# Reshaping a nanobody against a four-helix bundle

The target was a four-helix bundle protein from Luteitalea, possibly one domain of a larger chain.

Target sequence: MSELPRQDLVARARVFSVRLLKVCEGLFRDPGCSRRFVENLAAAGTAIGQNLSEAQSSMSRRQMAQCYRVALRESREARHSLQIVHDLHKGDASEVAWLAGEANEFIAMLVTSVRRLDEPADRDGSLR

The site combined a helical surface with the neighbouring N-terminal loop. The binder was a nanobody, numbered here sequentially along its chain.

Starting nanobody: EVQLQASGGGLVQAGGSLRLSCAASGSVVSFRSTAWYRQSPGKERELVAKSRYGYTEYADSVKGRFTISNDAAKNTVDLQMNSLKPEDTAVYYCNAVVLRGSIDSWYREDVWGQGTQVTVSS

Here is the predicted structure of the unmutated complex.
């Protein structure tokens, strides 16, 4: 049995944002790409990490869950836009695929986390 | 606990087709990736096909003949093998990297299924 290292979500989201913005830089130069579309993609993708970071300093389970709900919405928006970029055959294909995969993983994690935070706390008041 | 079950192997004539399936059971939040590997007697296990959230790659020896795909209704990852050759004879294994955890405790786990024998006769 092997156990992989525990994930730092804020750090992962920062890596995602940097790689996303590099892809967006190329898309901004593409005359076939709507500038508004690329701006919206960049905004959604970078908001994921912003809301995860805010959740880390929340004072309550309710506040944390709300931050995660915003991050979840942003992750879904980013994924949808990245799927469009992929379908248009724009950007570096491997980077777009990596970004879409990370967005899917953020969605999976955030859905589970919001569900757990909406449940009553366990016996010792743990957030789990 | 996560368990993977590979199925669909068998004996087939050269030029024929088989469809392998890899089904997961247990408590999984998400599959980061799924893959098919194969191992012939006396050789190392080799990658055949890999999918990460629908984005695929293939070994050169199987490109154009094999297709990895998802079946959302069955919650499986399938390997369609066409134009089979005797050198495709091997035990085929499915592999997944699964995501586990909640809230601020997340990790990835590498999981392997039992093999399924594929035999291609000339």
């Amino acid at each position: 049995m092997s156990e992989l290292p525990r994930q730092d979500l804020v750090a992962r989201a920062r890596v995602f944002s940097v790689r996303l913005l590099k892809v967006c830089e190329g898309l901004f130069r593409d005359p076939g790409c709507s500038r508004r579309f690329v701006e919206n993609l960049a905004a959604a993708g970078t908001a994921i990490g912003q809301n995860l970071s805010e959740a880390q300093s929340s004072m309550s389970r309710r506040q944390m869950a709300q931050c995660y709900r915003v991050a979840l919405r942003e992750s879904r928006e980013a994924r949808h836009s990245l799927q469009i970029v992929h379908d248009l055959h724009k950007g570096d294909a491997s980077e777009v695929a990596w970004l879409a995969g990370e967005a899917n993983e953020f969605i999976a994690m955030l859905v589970t986390s919001v569900r757990r935070l909406d449940e009553p706390a366990d016996r010792d008041g743990s957030l789990r | 606990e996560v368990q993977l079950q590979a199925s669909g192997g068998g004996l087939v004539q050269a030029g024929g087709s088989l469809r392998l399936s890899c089904a997961a059971s247990g408590s999984v939040v998400s599959f980061r990736s799924t893959a098919w590997y194969r191992q012939s007697p006396g050789k190392e296990r080799e990658l055949v096909a890999k999918s990460r959230y629908g984005y695929t790659e293939y070994a050169d020896s199987v490109k154009g003949r094999f297709t990895i795909s998802n079946d959302a209704a069955k919650n499986t990852v399938d390997l369609q093998m066409n134009s089979l050759k005797p050198e495709d004879t091997a035990v085929y294994y499915c592999n997944a990297v699964v995501l586990r955890g909640s809230i601020d405790s997340w990790y990835r786990e590498d999981v392997w299924g039992q093999g399924t024998q594929v035999t291609v006769s000339s």

At the outset, the nanobody's CDR1 and CDR2 loops lay along the target helix bearing Glu102 and Glu105, while CDR3 reached from that helix to the N-terminal loop. All structures and effects on binding described here were computed, not measured. Each variant was compared with its parent, the best design up to that point.

## 1. R32G/Y53T

In the nanobody, Arg32 of CDR1 formed salt bridges with the target's Glu102 and Glu105, close to the like-charged Arg12. Tyr53 of CDR2 lay against target Gly101, Asn104 and Glu105. The variant ranked lower, and no reliable complex was predicted. Losing either the charge pairing or the aromatic surface could have been responsible.

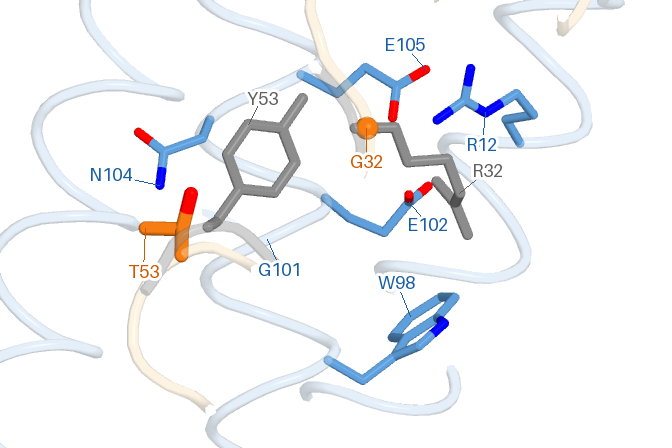
R32G/Y53T laid onto the parent's pose near target Arg12, Glu102 and Glu105, with old side chains gray, new ones orange and target residues blue. In every panel, a dashed line is a polar contact in that particular model; only those that persist from model to model count as bonds in the text.

## 2. I103V/Y107T

Both substitutions fell in CDR3. Ile103 touched target Ser113, Arg116 and Leu117, and its backbone hydrogen-bonded to Ser113; Tyr107 met target Glu3. This pair ranked below the parent, with its placement uncertain. Both replacements were smaller and may have covered the target less well.

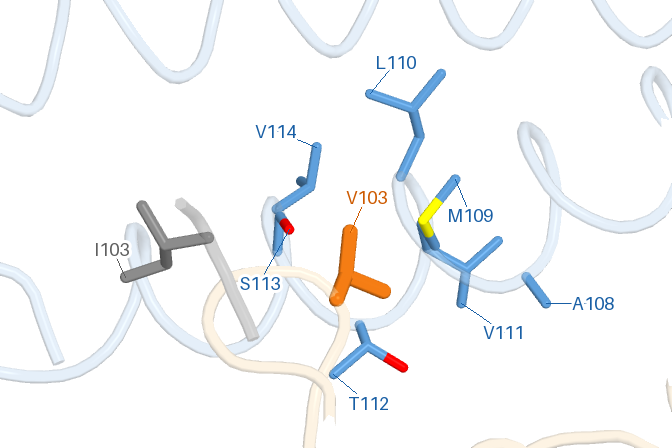
I103V overlaid on the parent's pose beside target Met109, Thr112 and Ser113.

## 3. Y53P

Here Tyr53 alone was replaced, removing the ring that rested on target Gly101, Asn104 and Glu105. The variant ranked lower and yielded no trustworthy pose. Proline probably could not cover the same area, and it may also have strained the loop.

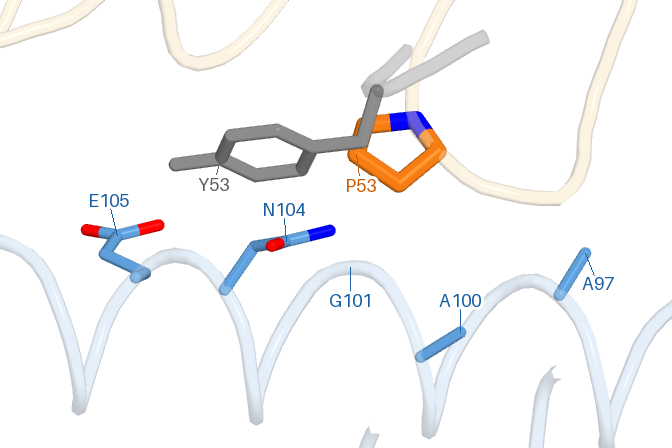
Y53P superimposed on the parent's pose near target Gly101, Asn104 and Glu105.

## 4. Y55S/I103H

Tyr55 of CDR2 contacted target His86, Ala97 and Ala100, while Ile103 lay against Ser113, Arg116 and Leu117. A lower ranking followed, without a dependable binding geometry. Each substitution put a more polar group in place of a packing side chain, so either might have cost hydrophobic contact.

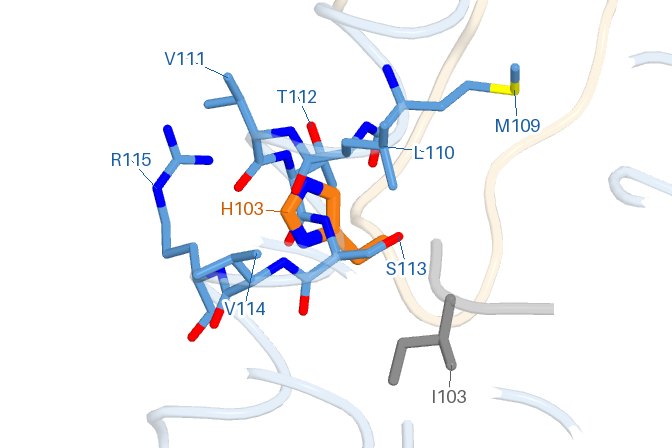
I103H placed on the parent's pose beside target Met109, Thr112 and Ser113.

## 5. Y53R

Arginine replaced the Tyr53 ring next to target Gly101, Asn104 and Glu105. The variant ranked lower, and its position on the target was unresolved. Although acidic residues were nearby, a flexible cation was apparently a poor substitute for a flat ring.

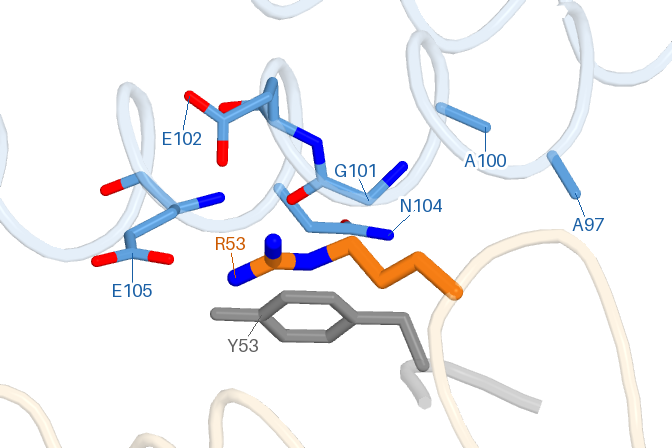
Y53R laid onto the parent's pose near target Gly101, Glu102 and Glu105.

## 6. S30M

Ser30 of CDR1 only grazed target Ala108. With methionine there, the variant ranked higher and became the parent.

Met30 lay against target Glu105 and Ala108, suggesting that its long, nonpolar chain filled space that serine had left open. CDR2 also adjusted. Arg52 gained a salt bridge to target Glu105 and lost a hydrogen bond to the Trp98 backbone, while Tyr53 left Glu105, met Arg79 and hydrogen-bonded to Gln83.

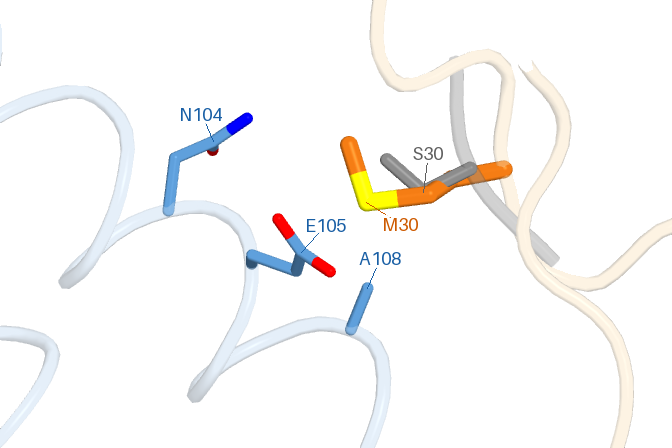
S30M beside target Asn104, Glu105 and Ala108.

## 7. R52Q/D110Y

Arg52 of CDR2 paired with target Glu102 and Glu105, touched Gly101 and hydrogen-bonded to its backbone. Asp110 of CDR3 had no persistent target contact. The variant ranked far lower.

Neither new residue engaged the target steadily, and the nanobody's Val29 and Trp106 lost packing against Thr112 and Gln7, respectively. Neutral glutamine could not form arginine's salt bridges, a plausible cause, although D110Y may have contributed.

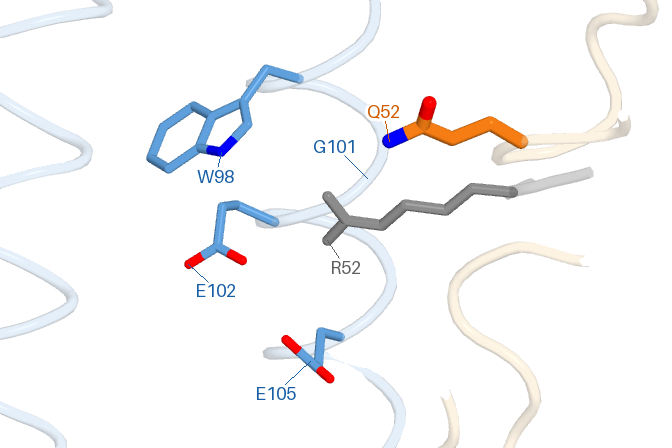
R52Q near target Trp98, Gly101, Glu102 and Glu105.

## 8. G54I/Y107F

Gly54 of CDR2 made no lasting contact, and Tyr107 by now rested on target Arg6. This variant ranked far higher, and both substitutions were carried forward.

Ile54 settled against target His86, Ala97 and Ala100, while the neighbouring Tyr55 lost contact with His86. Phe107 spread across target Leu4, Pro5 and Arg6. Both residues plausibly buried more nonpolar surface, but their shares of the gain could not be separated.

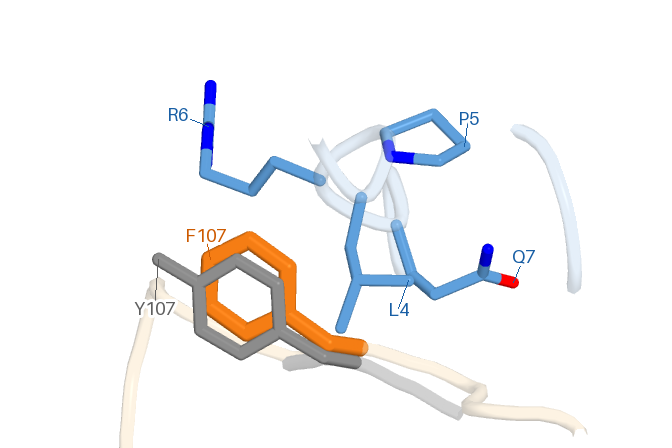
Y107F beside target Leu4, Pro5, Arg6 and Gln7.

## 9. S102F

Ser102 of CDR3 leaned against target Arg116. Exchanging it for phenylalanine gave a variant that ranked lower. Phe102 still touched Arg116 and found no new partner, so the contacts did not explain the decline.

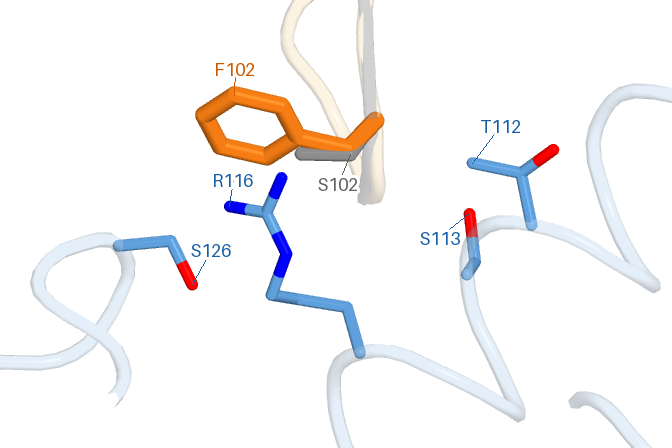
S102F near target Thr112, Ser113 and Arg116.

## 10. D104E/R108W

In CDR3, Asp104 brushed target Arg6, and Arg108 touched Gln7 while sitting near the positively charged Arg12. The variant ranked below its parent.

Glu104 just reached target Met64. Trp108 contacted Leu4, Gln7 and Glu105, with a backbone hydrogen bond to Leu4, and the nanobody's Glu109 met target Met1. However, Arg52 lost its hydrogen bond to target Gly101, Ile103 its hydrogen bond to Ser113, and Leu99 its contact with Glu105. The bulky indole may have gained its contacts at the expense of the fit elsewhere.

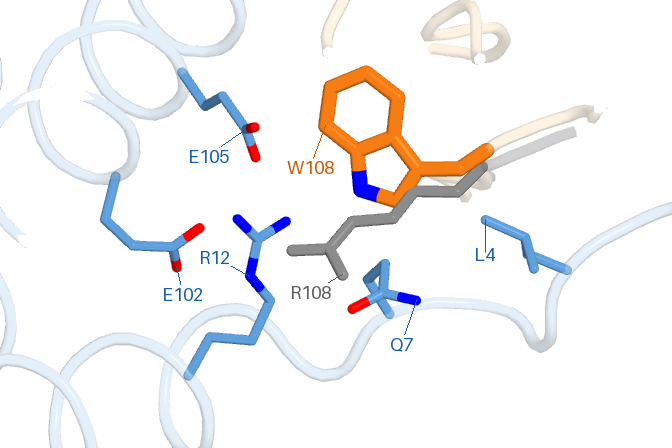
R108W among target Leu4, Gln7, Arg12 and Glu105.

## 11. V29I

Val29 of CDR1 sat against target Ala108, and isoleucine lengthened it by one carbon. The variant ranked far lower.

Ile29 reached Thr112 as well as Ala108, but CDR3 contacts disappeared: Leu99 with target Met109, Ile103 packing with Ser113, and Trp106 with Thr112. The extra bulk probably wedged CDR3 away from the helix.

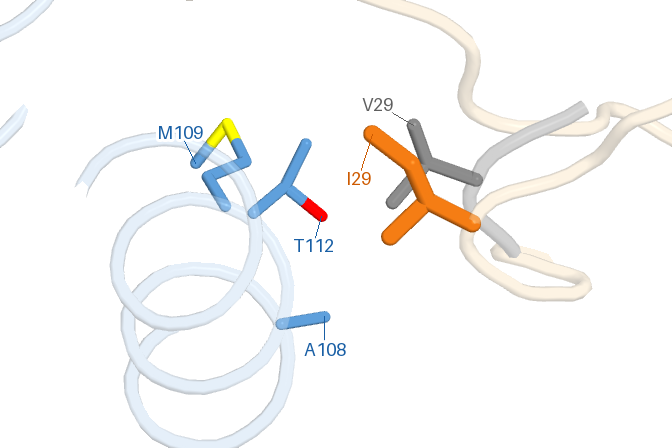
V29I beside target Ala108, Met109 and Thr112.

## 12. D104E/R108I

Asp104, marginally touching target Arg6, again became glutamate. Arg108, against target Gln7 and near Arg12, this time became isoleucine. The combination ranked higher and replaced the parent.

Glu104 lay against target Met64, and Ile108 kept the Gln7 contact without a positive charge beside Arg12. As in variant 10, the Arg52 hydrogen bond to Gly101 and the Leu99 contact with Glu105 were lost, but Ile103 kept its bond to Ser113. Since those variants differed only at position 108, isoleucine suited it better than tryptophan, perhaps by relieving repulsion without crowding. The separate effect of D104E remained unknown.

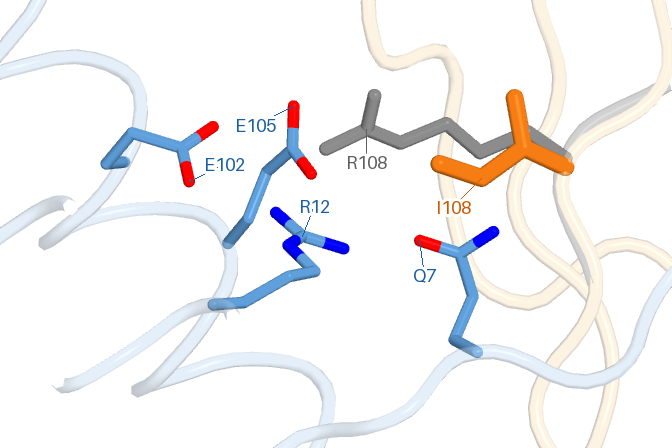
R108I near target Gln7, Arg12, Glu102 and Glu105.

## 13. Y53S/E104N

Tyr53 covered target Arg79, Ala100, Gly101 and Asn104, and the nanobody's Glu104 touched Met64. Shortening both produced a lower-ranking variant.

Ser53 hydrogen-bonded to the backbone of target Ala97 and Gly101, while the new asparagine only skimmed Arg6, Met64 and Tyr68. Leu99 regained target Glu105, but Arg52 lost its Gly101 contact and its Glu102 salt bridge. The new hydrogen bonds apparently did not repay these losses, though neither substitution could be singled out.

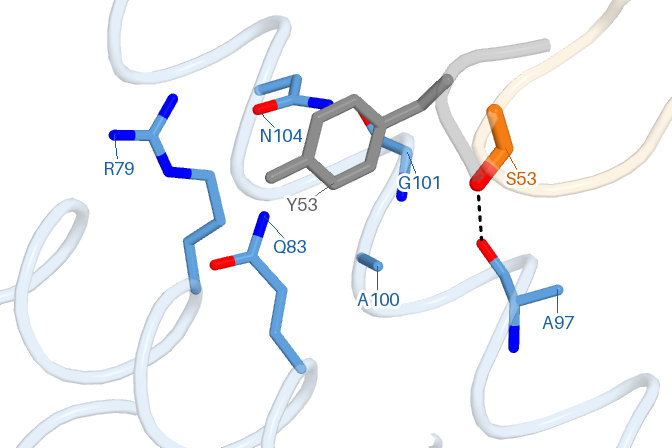
Y53S near target Arg79, Ala97, Ala100, Gly101 and Asn104.

## 14. F107S

Phe107 lay across Leu4, Pro5 and Arg6 of the target's N-terminal loop. The serine variant ranked far lower. Ser107 held no stable contact, and the nanobody's Ser102 lost touch with target Arg116. A small polar side chain probably left the loop's nonpolar surface uncovered.

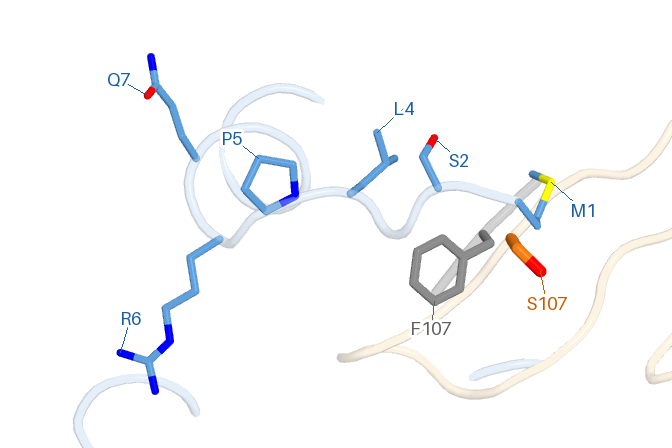
F107S beside target Leu4, Pro5 and Arg6.

## 15. S105D/F107V

Ser105 of CDR3 made glancing contact with target Arg6, and Phe107 spanned Leu4, Pro5 and Arg6. The pair ranked far below the parent.

Asp105 rested against Arg6 without forming a salt bridge, and Val107 reached only Leu4. Together with variant 14, this suggested that position 107 needed a broad ring as well as hydrophobicity, although an effect of S105D could not be excluded.

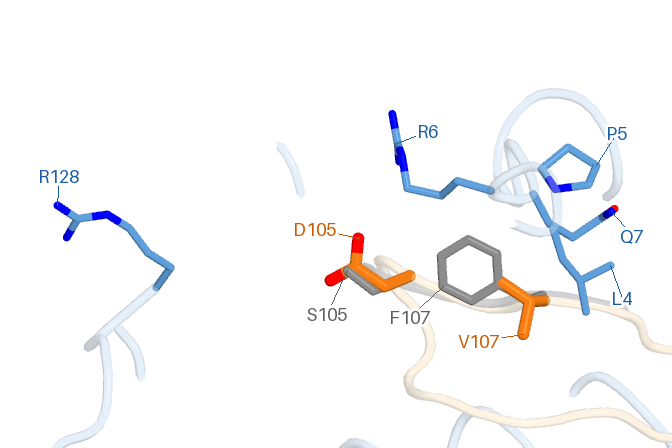
S105D/F107V near target Leu4, Pro5, Arg6 and Arg128.

## The resulting design and the target's preferences

The best design was variant 12, carrying S30M/G54I/D104E/Y107F/R108I. It ranked far higher than the start, and its interface was predicted with confidence.

Final nanobody: EVQLQASGGGLVQAGGSLRLSCAASGSVVMFRSTAWYRQSPGKERELVAKSRYIYTEYADSVKGRFTISNDAAKNTVDLQMNSLKPEDTAVYYCNAVVLRGSIESWFIEDVWGQGTQVTVSS

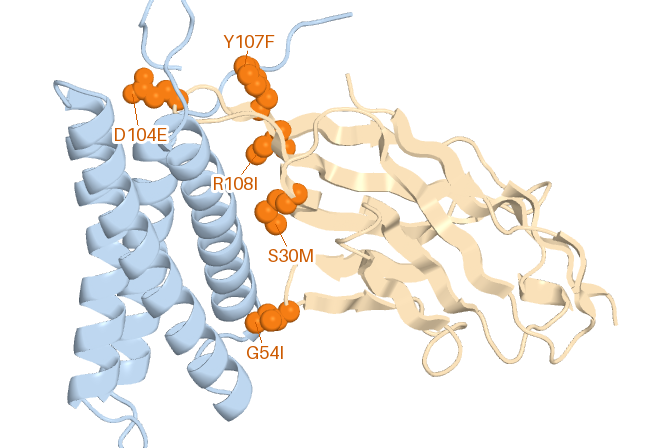
The final complex, with the target pale blue, the nanobody pale orange and side chains differing from the start as orange spheres.

The predictions favored positive charge facing the target's Glu102 and Glu105, supplied by nanobody Arg32 and Arg52, surrounded by closely fitted packing. Along the helices, this meant a compact valine at nanobody position 29, methionine at 30 against Ala108, tyrosine at 53 over Gly101, and isoleucine at 54 against His86, Ala97 and Ala100.

In CDR3, the favored arrangement kept Ile103 against target Ser113 and Leu117, Glu104 against Met64, and the never-varied Trp106 against Gln7, Leu9, Met109 and Thr112. The target's N-terminal loop was best matched by phenylalanine at 107 and a moderate-sized, uncharged residue at 108. Several of these preferences rested on paired substitutions and were correspondingly less certain.

The predictions argued against removing the rings at 53 and 107, neutralizing the arginines facing the acidic patch, or placing large aromatics at 102 and 108. Added bulk was favored where it appeared to fill a gap, whereas at position 29 even one more carbon was heavily penalized.